Side-chain replacements in a nanobody against a Gilvimarinus protein

The target is a nuclear transport factor 2 family protein from Gilvimarinus: MPYFINRYTVAAVLFWLSSSVLAAPLETLIEGQTRAYNNHDVDAYSGYFHPDIEVYNYPDHPITAGHGALVEATSKTFKERKPQAVVENIMVLGDKAVTLEKASFNAGGMRRTAKIIKIYQFQDGLIRRMTFMN

The starting binder is a nanobody, numbered sequentially along its chain: QLQLQESGPGLVKPSETLSLTCTVSGGSIISPLYLWSWIRQPPGKGLEWIGHILYDGTTKYNPSLKNRVTISVDTSKNQFSLKLSSVTAADTAVYYCARFSLRRSRIDSRGQGTLVTVSS

Modelled complex:
């Protein structure tokens, strides 16, 4: 049995995982993912997503399923729409988070803006499910 | 084989800035799956989370310290650092750098710690 985790290490982690501390890792993950999105960095962006990622339009209209399809769709979107997002609010509950974002993107030959809600579900530190609502 | 080592002055004068560097060896700091963290333990007290940084520079800080804390990363040196400004005796503690695994939701590697004393 490997002993790389001992009772003192576990105790430190448990103290560190108070309710406010549990929110901070997912908030940081969302902010990092948003930075990759704003840089149009497909490789960095896609690294935040679970292999079995599912993306929906609210309430449950599927857009993309699987990591390969995500990479392909993202590459096209970054090229064609040049999107930018500003996260205005983050709420975290367990393995789920909700953001309010101000988005801008190219569409129909003009620059458009919208407010968007994103609903995230995390698994193993990766985005397993993401739903857009506007 | 991942190793983290704190370095920096062990004695800091009140009102000055505490500055520490963590050198990471045996693994790369560049990963979206890890948060590079600073924690501290004042004498006779429990562990206190200071903050963490993702390899791209995205940070989160303990709200009680956030006005005085800066954490930064230098991916070319495989290092991350802590600056804590305007220190007082209450900032005397053993300071640890650590790797938090998002996958495991826990610290999975930690430095040996370095005592920083704030004294005139």

All structures and outcomes described here are computed predictions, and none has been measured in an experiment.

The first variant, L102I, alters the binder's CDR3, where Leu102 rests against target Pro25 and Leu29. When binding is modelled, the result is a large loss relative to the starting design, which remains the running best. No reliable pose emerges. The two side chains are equal in size, so the trouble may be that isoleucine branches right beside the backbone.

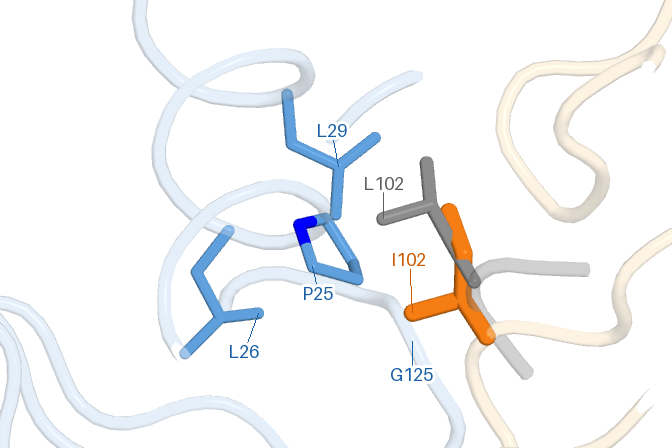
L102I near target Pro25 and Leu29, with the old side chain in gray, the new one in orange and target residues in blue. Dashes in these pictures mark polar contacts in a single prediction; a bond that most other predictions lack is treated as absent in the text.

L102I/S105D repeats that replacement and also changes binder Ser105, which has no steady contact with the target. Owing to this pair, the predicted complex weakens, and its pose is again uncertain. The loss is smaller than with L102I alone, so Asp105 may compensate in part.

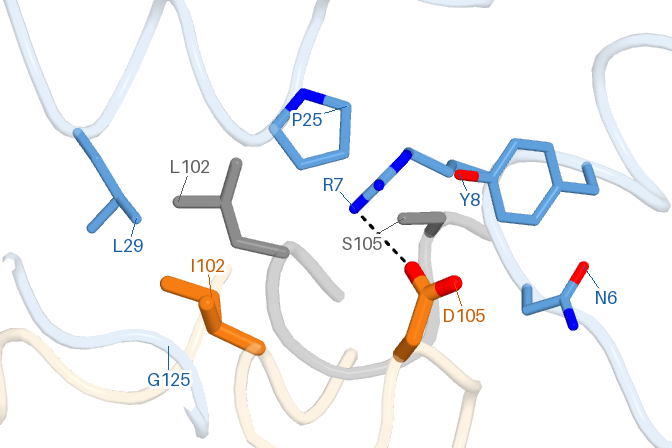
L102I/S105D with target Asn6, Arg7, Tyr8, Pro25 and Leu29.

R106E reverses the charge of Arg106, another CDR3 residue without a lasting target contact. The replacement raises predicted affinity, and the variant becomes the running best. The pose shifts, but Glu106 finds no steady partner either, so direct contacts do not explain the gain. A longer-range electrostatic effect is one possibility.

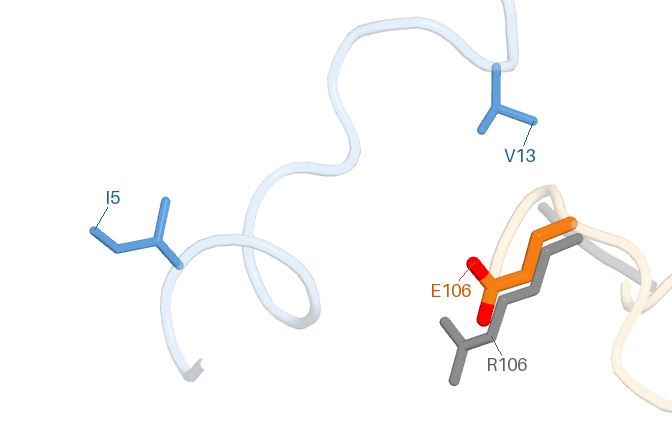
R106E with target Ile5 and Val13.

L54H replaces Leu54 of CDR2, which lies against target Tyr48. This variant is predicted to be a far worse binder than the running best. It cannot be placed on the target with confidence. A polar imidazole is probably a poor substitute for leucine's hydrophobic contact with the tyrosine ring.

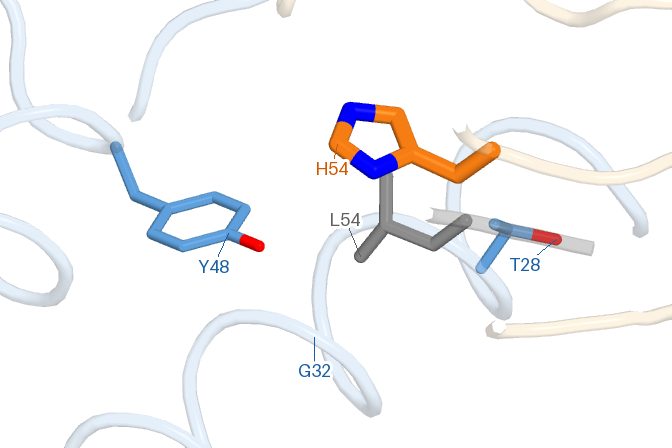
L54H with target Thr28, Gly32 and Tyr48.

L54P exchanges the same leucine, the partner of target Tyr48, for proline. Computed binding shows a large loss relative to the running best. There is no dependable pose to inspect, but proline has less reach and restricts the backbone, which may distort CDR2.

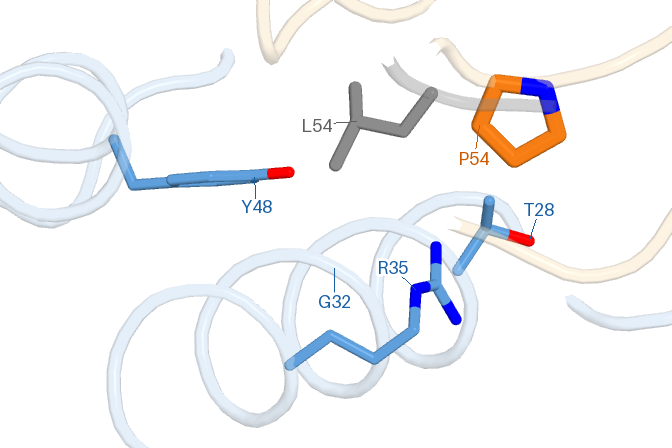
L54P with target Thr28, Gly32, Arg35 and Tyr48.

P32V/L102A changes two binder loops: Pro32 in CDR1 touches target Tyr48, and Leu102 in CDR3 touches target Pro25 and Leu29. With these replacements the modelled complex strengthens, and both are carried forward. Val32 keeps the tyrosine contact, while Ala102 only grazes target Leu29, Asp124 and Gly125. The pose shifts, and binder His52 gains a contact with target Pro25. The small alanine may let the nanobody settle differently, though this variant cannot apportion the credit.

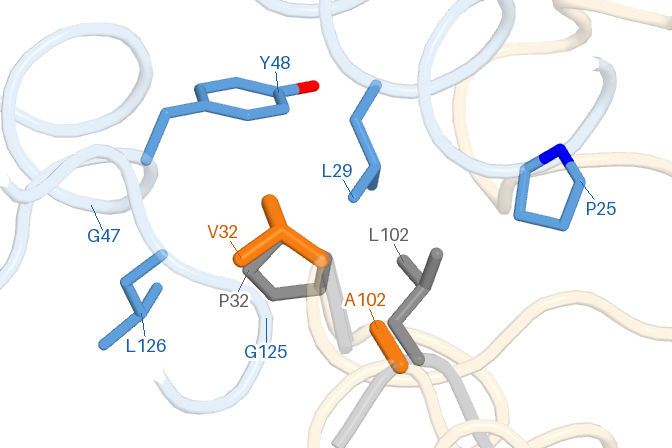
P32V/L102A with target Pro25, Leu29, Tyr48 and Gly125.

L54W puts a bulky indole where binder Leu54 meets target Tyr48. It lowers predicted affinity. The nanobody adopts a different pose, in which Trp54 leaves the tyrosine, lies against target Glu31, Gly32 and Arg35, and forms a hydrogen bond to that glutamate. Tryptophan seems too large for the leucine's place, and its new contacts apparently do not repay the rearrangement.

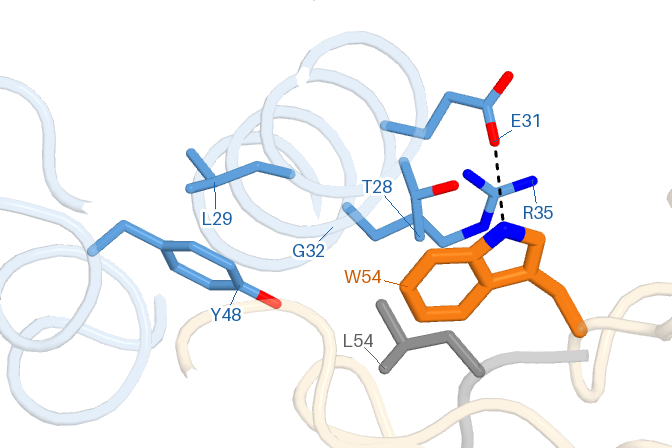
L54W with target Glu31, Gly32, Arg35 and Tyr48.

R103N shortens and neutralizes Arg103 of CDR3, which contacts target Asp124. The variant is expected to bind far less well than the running best. Asn103 still touches the aspartate, so contact alone is not enough. The likely loss is the positive charge near the carboxylate, although the arginine was not modelled in a salt bridge.

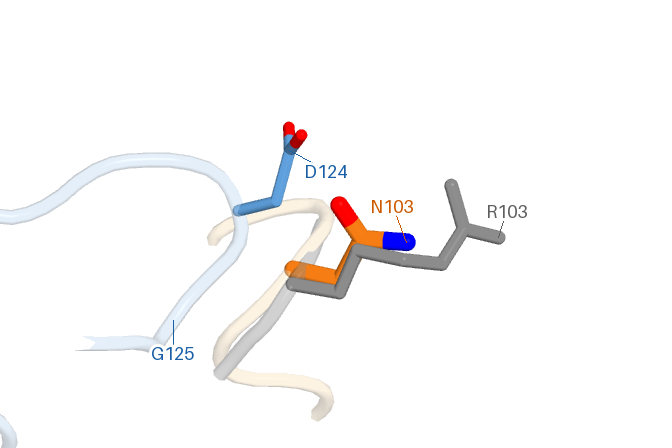
R103N with target Asp124 and Gly125.

F100Y adds a hydroxyl to Phe100 of CDR3, whose ring sits on target Pro25. Modelled binding shows a gain over the running best, and Tyr100 is kept. The ring stays on the proline while the pose shifts. Aromatic rings generally pair well with proline, but no new contact accounts for the benefit of the hydroxyl.

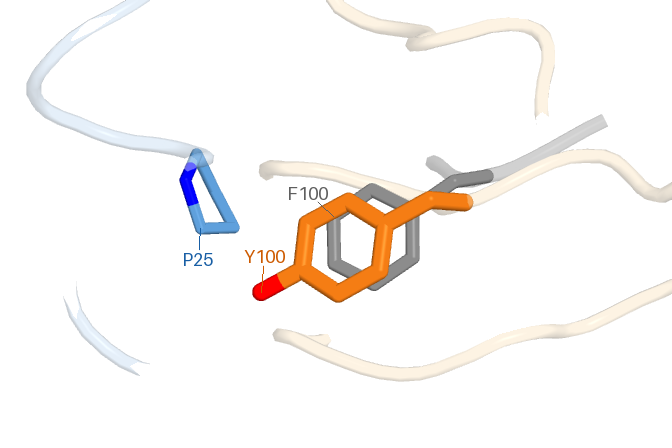
F100Y with target Pro25.

V32W/L54M replaces Val32 and Leu54, the binder residues that share target Tyr48. Owing to the pair, the computed complex weakens. Both new side chains still meet the tyrosine, and Trp32 also reaches target Gly47 while Met54 reaches target Thr28. The bulk of tryptophan or the flexibility of methionine could be responsible, and the two cannot be separated here.

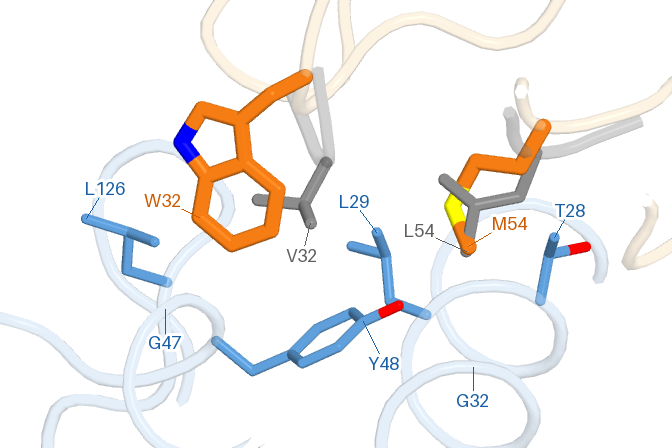
V32W/L54M with target Thr28, Gly47 and Tyr48.

T58V swaps a hydroxyl for a methyl group at Thr58 of CDR2, which leans on target Thr28 and Glu31. It leaves predicted affinity about unchanged, and the running best keeps threonine. Val58 touches the same residues, suggesting that shape matters more here than the hydroxyl.

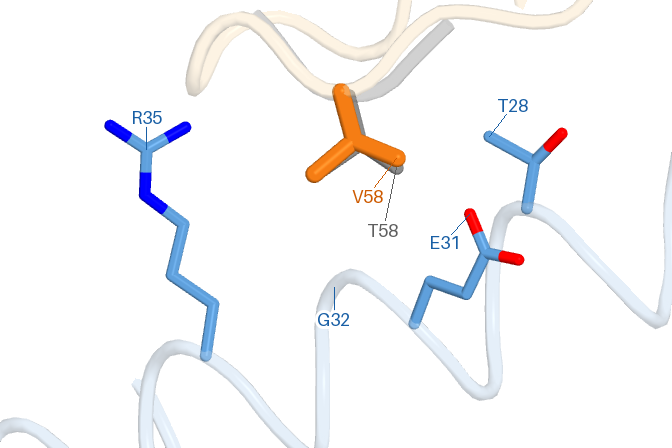
T58V with target Thr28 and Glu31.

D56S removes the charge from Asp56 of CDR2, which lies against target Arg35 and formed a salt bridge with it in the starting design. The variant is predicted to be a much poorer binder than the running best. No trustworthy pose is found. Attraction to the arginine probably still matters, and a short, neutral serine cannot supply it.

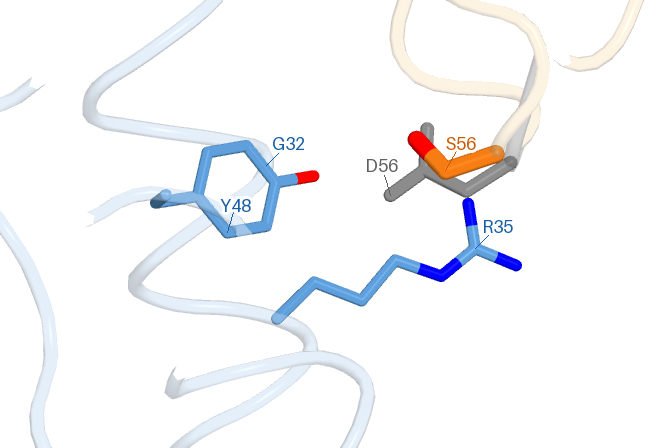
D56S laid onto the earlier design's pose, with target Gly32, Arg35 and Tyr48.

I107N makes Ile107 of CDR3 polar. This residue began against target Val13 and now only brushes target Phe15. When binding is computed, the result is a large loss relative to the running best. The variant has no well-defined pose. So light a contact hardly explains the loss, and the isoleucine may instead support the shape of its own loop.

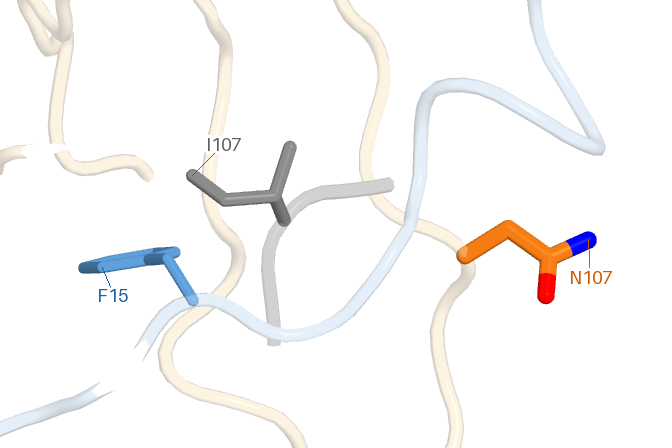
I107N laid onto the earlier design's pose, with target Phe15.

G57W/K60Y makes two replacements in CDR2. Gly57 lightly touches target Arg35, while Lys60 lies along target Ala24 and Glu27 and forms salt bridges with target Glu27 and Glu31. With both changes the predicted complex weakens greatly, and no reliable pose remains. Losing the salt bridges is a plausible cause, but so is forcing tryptophan into a glycine's place in the loop.

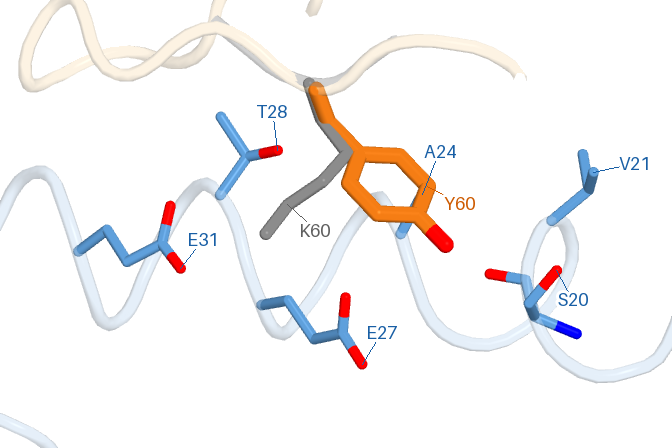
K60Y laid onto the earlier design's pose, with target Ala24, Glu27 and Glu31.

T58K/Y100L replaces binder Thr58, which meets target Thr28 and Glu31, and binder Tyr100, which covers target Pro25. Together they sharply lower expected affinity. The nanobody can no longer be placed with confidence. Lysine may be crowded or repelled near target Arg35, and leucine gives up the aromatic ring, but neither effect is isolated.

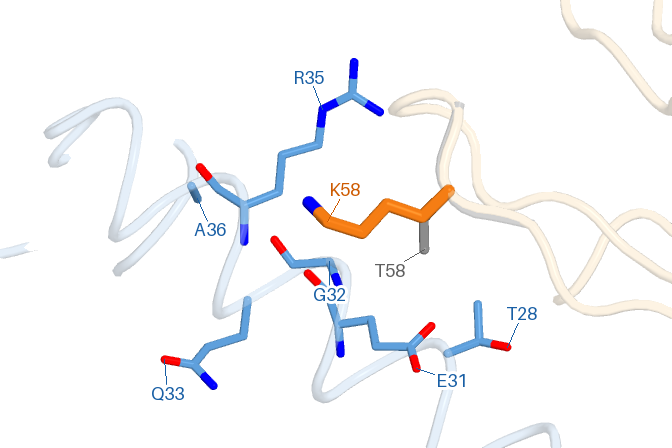
T58K laid onto the earlier design's pose, with target Thr28, Glu31 and Arg35.

T58I puts a larger branched side chain where binder Thr58 contacts target Thr28 and Glu31. The variant is predicted to bind about as well as the running best, which stays as it is. The pose shifts, and Ile58 keeps both contacts and also reaches target Arg35. As with valine, a side chain branched like threonine seems to be sufficient.

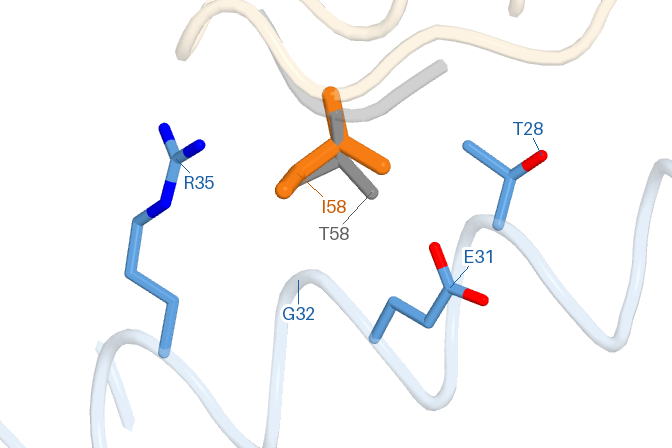
T58I with target Thr28, Glu31 and Arg35.

V32P restores the original proline in place of binder Val32, which rests on target Tyr48. Modelled binding shows a loss relative to the running best, so valine stays. Pro32 still meets the tyrosine, but the pose shifts and binder Leu33 loses its contact with target Gly125. Valine therefore contributes in its own right in this background, perhaps by freeing the CDR1 backbone to seat the neighboring leucine.

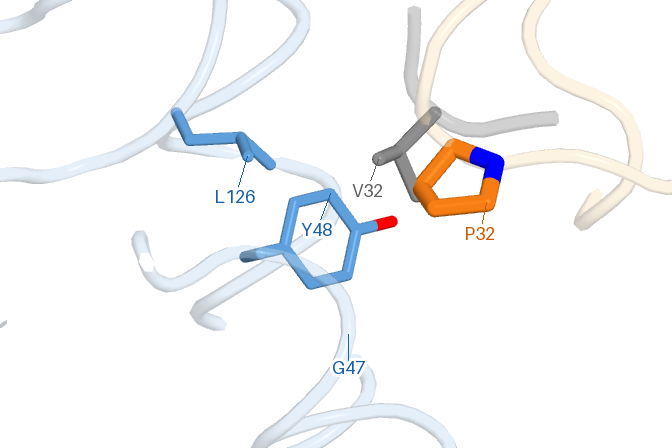
V32P with target Gly47, Tyr48 and Leu126.

The best design overall carries P32V/F100Y/L102A/R106E and is predicted to bind far better than the start, with a confidently modelled interface: QLQLQESGPGLVKPSETLSLTCTVSGGSIISVLYLWSWIRQPPGKGLEWIGHILYDGTTKYNPSLKNRVTISVDTSKNQFSLKLSSVTAADTAVYYCARYSARRSEIDSRGQGTLVTVSS

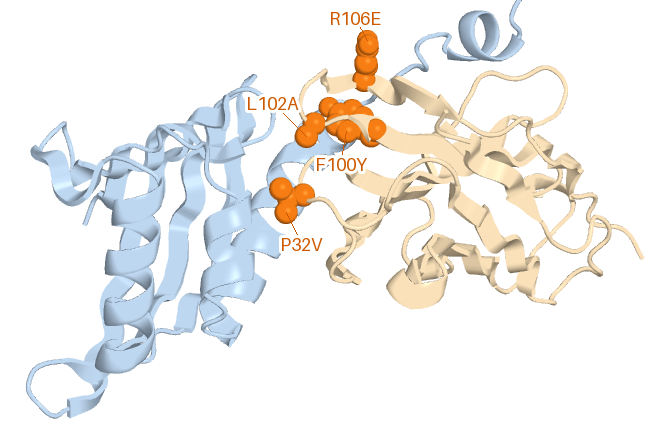
The whole final complex, with the target in pale blue, the binder in pale orange and the side chains that differ from the start as orange spheres.

The predictions favor a binder that covers the target's helical stretch from Ala24 to Arg35 with closely fitting side chains and complementary charges. Binder Leu35, Trp49 and His52, none of them varied, cover the surface around target Ala24, Pro25 and Thr28, with the histidine hydrogen bonded to the threonine. Target Pro25 also takes an aromatic ring from binder position 100, preferably tyrosine. Target Tyr48 is best served by moderate aliphatic side chains, binder Val32 and Leu54, while binder Leu33 rests on target Gly125 and Leu126. Among the charges, the models favor binder Asp56 beside target Arg35 and binder Arg103 beside target Asp124. They probably also favor binder Lys60 between target Glu27 and Glu31, although it was changed only as part of a pair.

Elsewhere on the binder, the predictions prefer glutamate to arginine at 106 and isoleucine to asparagine at 107, despite little or no target contact. Position 58 accepts threonine, valine or isoleucine, and position 102 accommodates alanine, though its separate effect is unknown. The choices to avoid are isoleucine at 102, proline at 32, histidine, proline or tryptophan at 54, and loss of the charge at 56 or 103. Larger side chains that merely touch more of this target bring no predicted gain.